# Side chains at an antibody interface with an acetyltransferase

The target is an acetyltransferase from Actinomycetes, possibly a single domain of it: MAEKSWQLRQDDRLVGTLTLEEIDMFWSDCRFEPAPAWDDLRPLFAASRDAWVRGDEEAALAADEAIHAEGLILVPDEGGDPITDFLIRINGETARFRH

The starting antibody Fv, with its heavy (HC) and light (LC) chains each numbered sequentially: VH: EVQLVQSGAEVKKPGSSVKVSCKASGGDFSTDYISWVRQAPGQGLEWMGGIGPDEGTTNYAQKFQGRVTITADESTSTAYMELSSLRSEDTAVYYCARVLSGPKVEFIWGQGTLVTVSS VL: NFMLTQPHSVSESPGKTVTISCTRSSGDIGSVAVYWYQQRPGSAPTTVIYRNTKRPSGVPDRFSGSIDSSSNSASLTISGLKTEDEADYYCQSVDDSLKVPVFGGGTKLTVL

Computed backbone of the complex, before any changes:
Amino acid sequence: MAEKSWQLRQDDRLVGTLTLEEIDMFWSDCRFEPAPAWDDLRPLFAASRDAWVRGDEEAALAADEAIHAEGLILVPDEGGDPITDFLIRINGETARFRH
Amino acid sequence: EVQLVQSGAEVKKPGSSVKVSCKASGGDFSTDYISWVRQAPGQGLEWMGGIGPDEGTTNYAQKFQGRVTITADESTSTAYMELSSLRSEDTAVYYCARVLSGPKVEFIWGQGTLVTVSS
Amino acid sequence: NFMLTQPHSVSESPGKTVTISCTRSSGDIGSVAVYWYQQRPGSAPTTVIYRNTKRPSGVPDRFSGSIDSSSNSASLTISGLKTEDEADYYCQSVDDSLKVPVFGGGTKLTVL
């Protein structure tokens, strides 16, 4: 069985690796393996998750905009063009993205 | 409360176009996924396409590629589906459906819009 | 591309249990979340099962979903059948290479 995976990168730095576990509608639900650069981004993703959990829609949208501003890309391990237009959620060792 | 409200029924002539609106309330429109599904009289559900408003990506079923255009207006929380070169076979109820982006994924259907194509 | 095959119709008496199958012709049904929709005559569909087995708020626990990897199929089980359960039921999977939803043909449930 072929594993589908991506490198989440900021510029030339590896933030972490996403390995596909399930497709849920338009979401790719993945296992997330962080790399050291993830520590710089963790607070932004924590703010997004915290806002979503408490139902603070305005704060959640603001956090998502801040994440977009970081210029993240997903580079497929099997080759092909990087994904630059996507929505991503990361929580601990799990992630999901939509493109 | 998360809801979808679609525009009213339309009667169209063959060869024309129709544009159906789908206004979302509650939730986070920009990060939800808006899907369009149609149902001809007495028939099953048929996916047409969808849009993720935040990333701007559209996806279309091959059958409708070239005839369907799906757009979203984040400022009004409204998605649109335009179907061109209408034929009598396009007579159907057109549904928008919303896949929520939050930690609890819920799938919400609009009320449907009847489009009748007749000469 | 693949098909989802459902029985065209099923019928059962009130209080009994019915199972509606949804067989995927190719690709692993277990790698994709399956949804189930109920549609009463004249009404919009409503979701009764999401992500294979989960129920949205307000859906009774007599509705349950399951996946059988060996037959590459999903199932919707409705126990304690009530007359209001009479409806069309659709399964939905996704083409995992194209990320395109695919609906089953639908099953008419008659409660007699």

Nothing here has been measured: all structures and outcomes are computed predictions.

## The middle of CDR-H3

With HC Gly102Ile, the binder is predicted to grip the target about as well as the starting design. The glycine only grazes target Trp52 and Arg96, whereas isoleucine rests against the tryptophan. Covering an aromatic ring with a nonpolar side chain often helps, but here it brings no clear return. The start remains the incumbent, the best design so far, on which each mutant is built and against which it is judged.

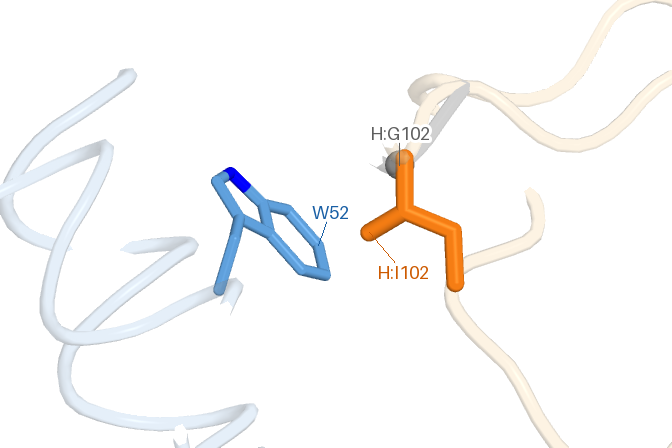
HC Gly102Ile beside target Trp52, with the old side chain in gray, the new one in orange and the target in blue. These views use one predicted model apiece and draw its polar contacts as dashes; the text goes by what most predictions agree on, which may be fewer bonds.

For HC Gly102Ala, the predicted verdict is an equivalent binder. Alanine merely brushes target Arg96, and the faint contact with target Trp52 is gone. Since glycine, alanine and isoleucine fare alike, this position seems to contribute little. Glycine stays.

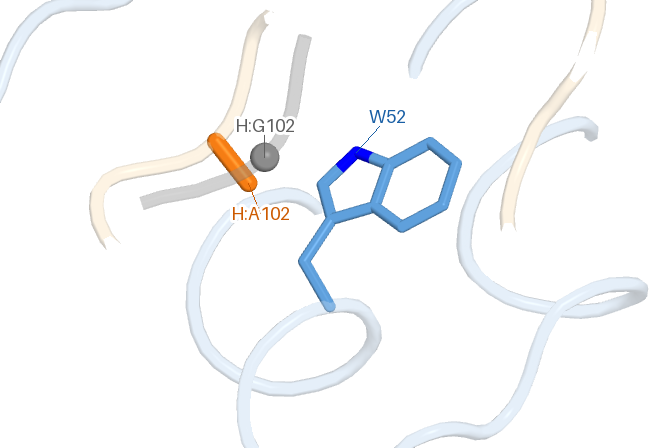
HC Gly102Ala, shown with target Trp52.

## The loops around target Ile23, Phe26 and Arg98

The mutant combining HC Tyr33Val and LC Arg51Lys preserves predicted binding. In CDR-H1, the tyrosine lies against target Phe26 and Arg98, while valine reaches only Phe26. In CDR-L2, lysine keeps the arginine's salt bridges to target Glu22, Asp24 and Asp29, as suits a swap that conserves charge. Elsewhere, target Arg98 loses its backbone hydrogen bond with HC Asp32 and gains a salt bridge to HC Asp54. Gains and losses may cancel, and neither swap is kept.

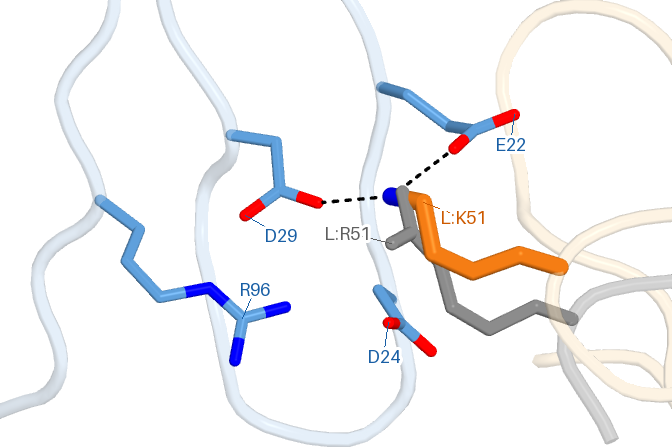
LC Arg51Lys with target Glu22, Asp24, Asp29 and Arg96.

With LC Asp96Trp and LC Pro101Phe in CDR-L3, the modelled grip is about the same. The aspartate hardly reaches target Ile23, but tryptophan covers both it and target Phe26. Phenylalanine adds target Met25 to the proline's contact with Phe26. However, hydrogen bonds from LC Ser31 to target Ile23 and from LC Lys99 to target Ser28 disappear, perhaps offsetting the extra packing. The incumbent stands.

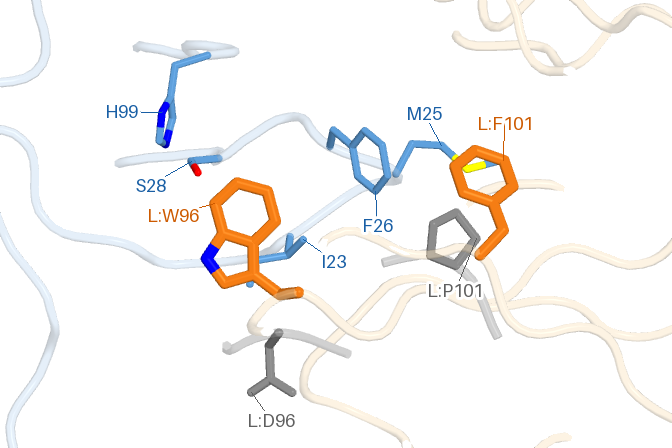
LC Asp96Trp and LC Pro101Phe among target Ile23, Met25, Phe26, Ser28 and His99.

The verdict on HC Asp32Ser is an equivalent binder, by prediction. Both residues make a backbone hydrogen bond from CDR-H1 to target Arg98. A main-chain contact can survive a change of side chain, which probably explains the tolerance. Aspartate is retained.

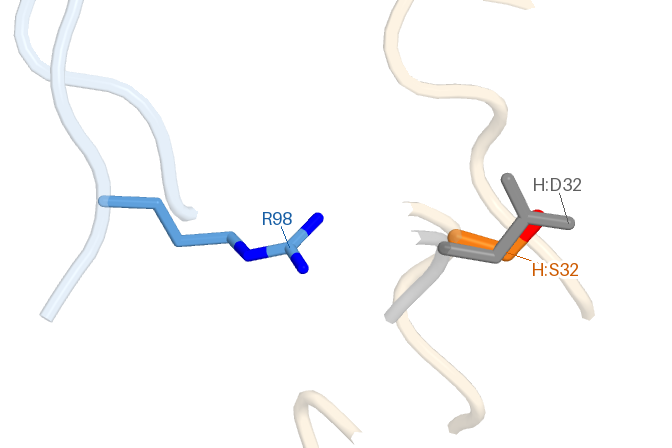
HC Asp32Ser next to target Arg98.

Mutant LC Ala33Tyr leaves computed binding intact. This CDR-L1 position keeps its main-chain hydrogen bond with target Ile23 and its contact with target Asp24, and the ring also reaches target Glu22. Nearby, LC Ser31 loses its own backbone bond to that isoleucine, so the larger residue appears to trade one contact for another. The swap is set aside.

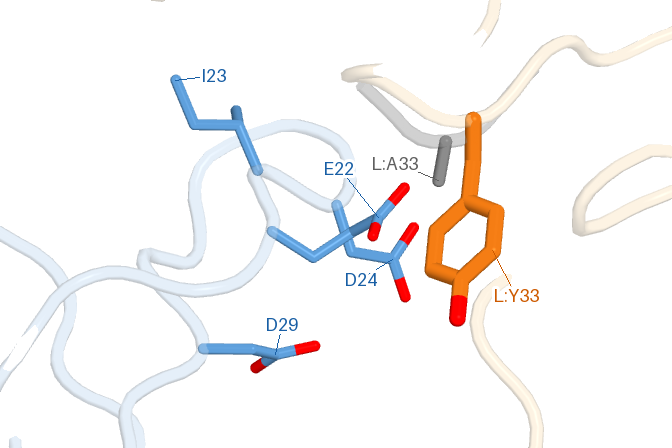
LC Ala33Tyr with target Glu22, Ile23, Asp24 and Asp29.

With HC Tyr33Asp, the binder is expected to grip the target worse. The tyrosine lies against target Phe26 and Arg98, but the mutant cannot be placed reliably, so its contacts are unknown. Valine is tolerated here, at least alongside LC Arg51Lys, which suggests that the ring itself is dispensable. The likelier problem is a charged group beside the target's nonpolar Phe26, even with an arginine close by. Tyrosine stays.

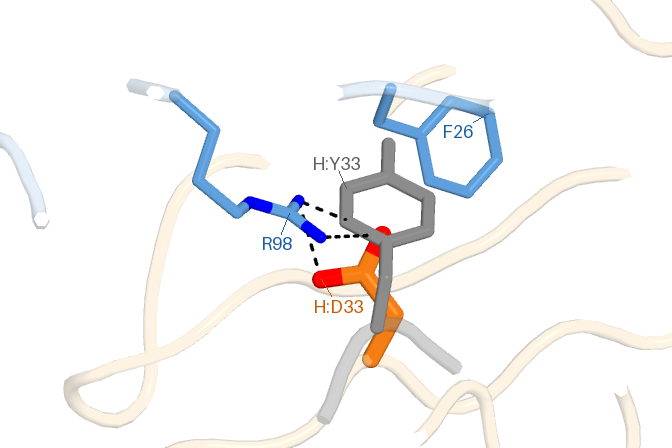
HC Tyr33Asp, shown with target Phe26 and Arg98.

For LC Val32His, the computed verdict is an equivalent binder. Valine and histidine both lean on target Ile23, so the more polar ring seems to do the same job as the small branched side chain. The incumbent is unchanged.

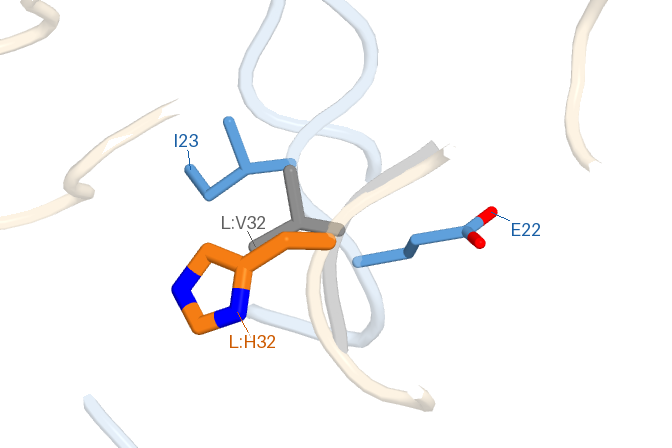
LC Val32His beside target Glu22 and Ile23.

In mutant LC Ser31Asp, predicted binding is preserved. The hydrogen bond to target Ile23 runs from backbone to backbone and survives the added charge. Neighbouring LC Val32 loses its contact with that isoleucine at no evident cost. Serine is kept.

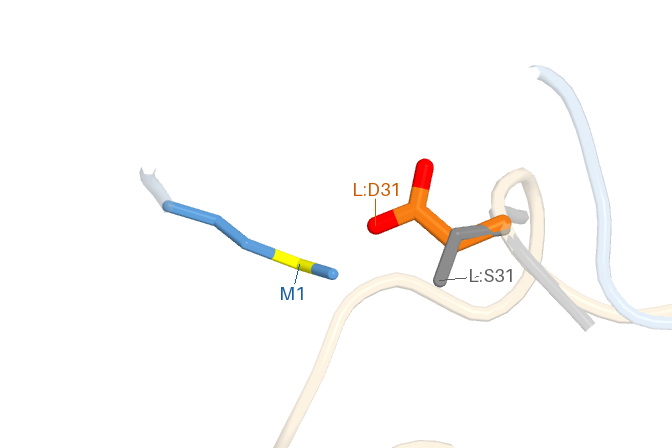
LC Ser31Asp, shown with target Met1.

With HC Gly52Asn in CDR-H2, the predicted grip is worse. The glycine sits just within reach of target Arg98, and no trustworthy arrangement of the complex emerges for asparagine. There may be no room for a side chain, or the loop may need glycine's backbone freedom, but the contacts cannot settle this. The swap is dropped.

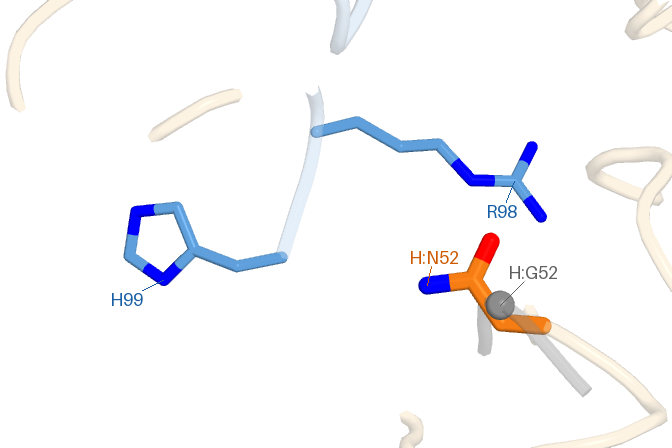
HC Gly52Asn near target Arg98 and His99.

## CDR-H1 and the target's helical surface

The predicted verdict on HC Asp28Val is an improved binder. The aspartate lies against nonpolar target Trp52 and Leu61, with its charge close to the like charges of target Glu57 and Asp64. Valine keeps the nonpolar contacts and also nestles against Glu57. The gain plausibly comes from removing repulsion and offering a hydrophobic patch a hydrophobic partner. This mutant becomes the incumbent.

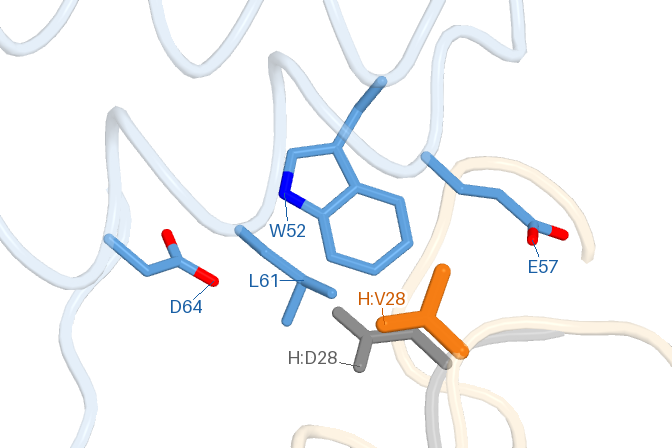
HC Asp28Val among target Trp52, Glu57, Leu61 and Asp64.

## The CDR3 loops around target Asp24 and Met25

The mutant pairing HC Val105Arg with LC Pro101Met shows greatly enhanced binding in the prediction. The valine scarcely meets target Asp24, whereas the long, positive arginine forms salt bridges with target Asp24 and Asp29. It also lies along target Arg96, a like charge that the nearby acids may make tolerable.

Methionine, flexible and nonpolar, touches target Met25 as well as the Phe26 that proline contacts. Around it, LC Val94 gains contact with target Phe26 and HC Trp47 loses it. Both swaps make chemical sense, but neither is tested alone, so the credit cannot be divided. Both pass into the new incumbent.

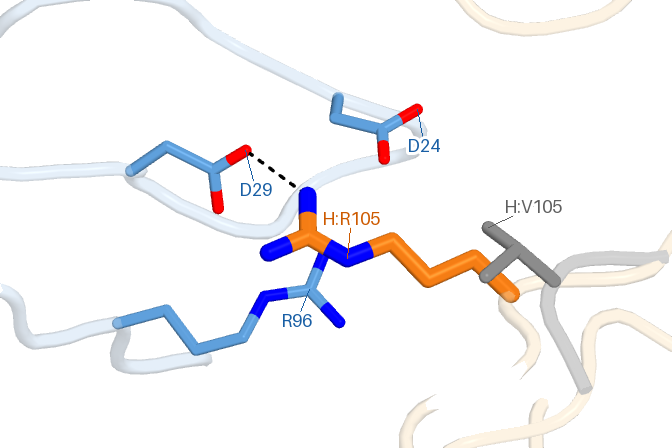
HC Val105Arg with target Asp24, Asp29 and Arg96.

With LC Asp28Glu and LC Val94Tyr, the binder is predicted to grip far worse. Neither acid at LC position 28 makes a lasting contact with the target. At LC position 94, valine touches target Met25 and Phe26, and tyrosine adds target Ile23. Meanwhile, LC Gln92 loses target Met25 and LC Lys99 loses target Phe26. The bulky ring may crowd its neighbours, although an indirect effect of the glutamate cannot be excluded. Neither swap is carried forward.

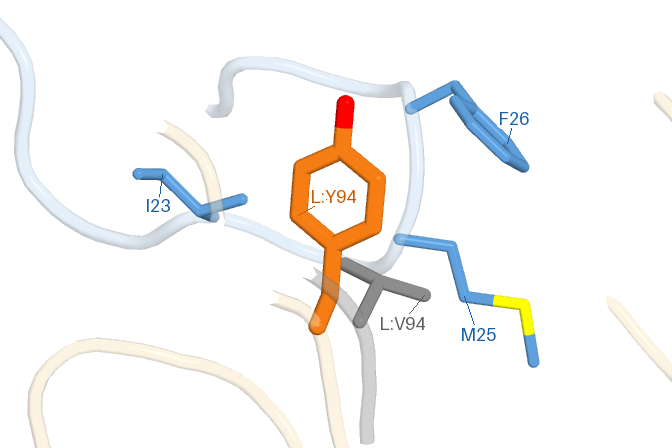
LC Val94Tyr beside target Ile23, Met25 and Phe26.

For HC Val99His, the modelled verdict is an improved binder. Both side chains sit against target Met25, so the direct contact does not explain the difference. Further along CDR-H3, HC Ser101 and HC Gly102 gain backbone hydrogen bonds to target Arg96, suggesting that histidine helps by adjusting how the loop lies. The swap joins the incumbent.

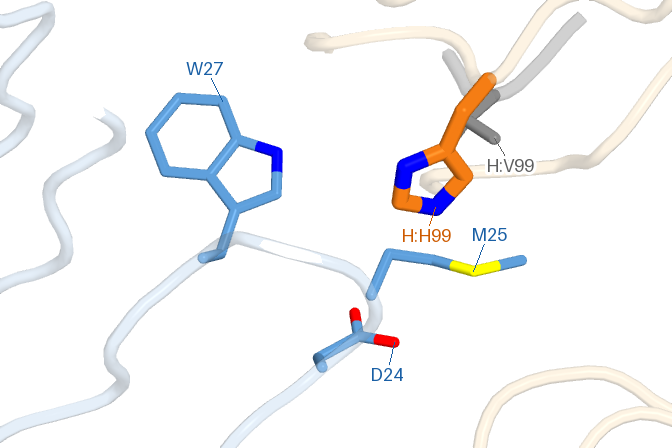
HC Val99His with target Asp24, Met25 and Trp27.

## CDR-H2 and the surface around target Phe86

Mutant HC Glu55Phe enhances predicted binding. In the incumbent, the glutamate touches target Arg98 and His99 and forms a salt bridge with the arginine. Phenylalanine instead settles against target His68, Asp85, Phe86 and Leu87. Next door, HC Asp54 gains contact with target Leu87 and gives up a hydrogen bond to target His68. Burying a ring on this partly nonpolar surface seems to outweigh the lost polar interactions, which must compete with water. The swap is kept.

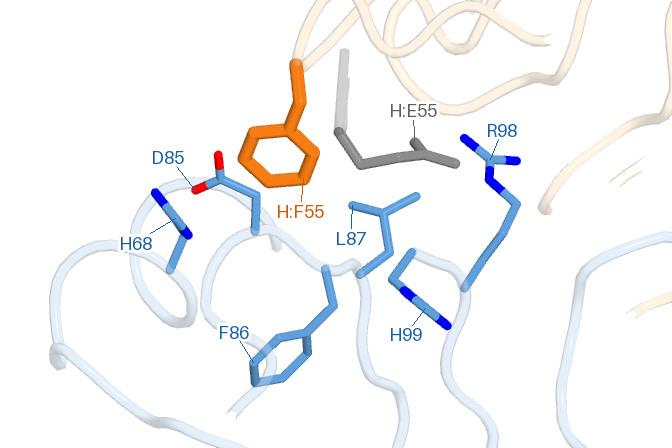
HC Glu55Phe among target His68, Asp85, Phe86, Leu87, Arg98 and His99.

## The whole interface

The best design of the series carries HC Asp28Val, HC Glu55Phe, HC Val99His, HC Val105Arg and LC Pro101Met. It is predicted to bind far better than the start, and its interface is modelled with confidence.

Its sequence is: VH: EVQLVQSGAEVKKPGSSVKVSCKASGGVFSTDYISWVRQAPGQGLEWMGGIGPDFGTTNYAQKFQGRVTITADESTSTAYMELSSLRSEDTAVYYCARHLSGPKREFIWGQGTLVTVSS VL: NFMLTQPHSVSESPGKTVTISCTRSSGDIGSVAVYWYQQRPGSAPTTVIYRNTKRPSGVPDRFSGSIDSSSNSASLTISGLKTEDEADYYCQSVDDSLKVMVFGGGTKLTVL

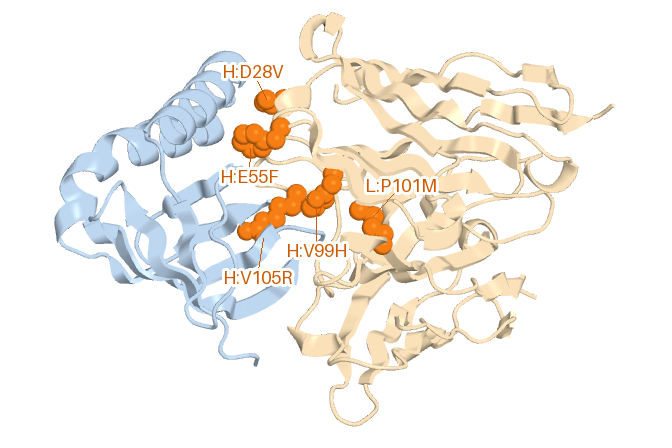
The whole final complex, with the target in pale blue, the binder in pale orange and the side chains that differ from the start as orange spheres.

The predictions favor a close-fitting, largely nonpolar enclosure for target Met25 and Phe26, built around HC Tyr33, His99 and Phe107 and LC Val94 and Met101. Beside it, they favor positive charge facing target Asp24 and Asp29. HC Arg105 bridges to both acids and LC Arg51 to Asp24, though the benefit of HC Arg105 is seen only together with LC Met101.

They also favor a nonpolar residue such as valine at HC position 28, against target Trp52 and Leu61, and an aromatic ring at HC position 55, against target Phe86 and Leu87. Backbone hydrogen bonds tie CDR-L1 to target Ile23 and CDR-H1 to target Arg98, and the side-chain swaps tried at those bonding positions change little.

The predictions argue against aspartate at HC positions 28 and 33, against replacing HC Gly52 with asparagine and, less certainly, against a bulky ring at LC position 94. Extra contact alone is often not enough: the favored side chains match the charge and polarity of the surface they face and appear to leave their neighbours room.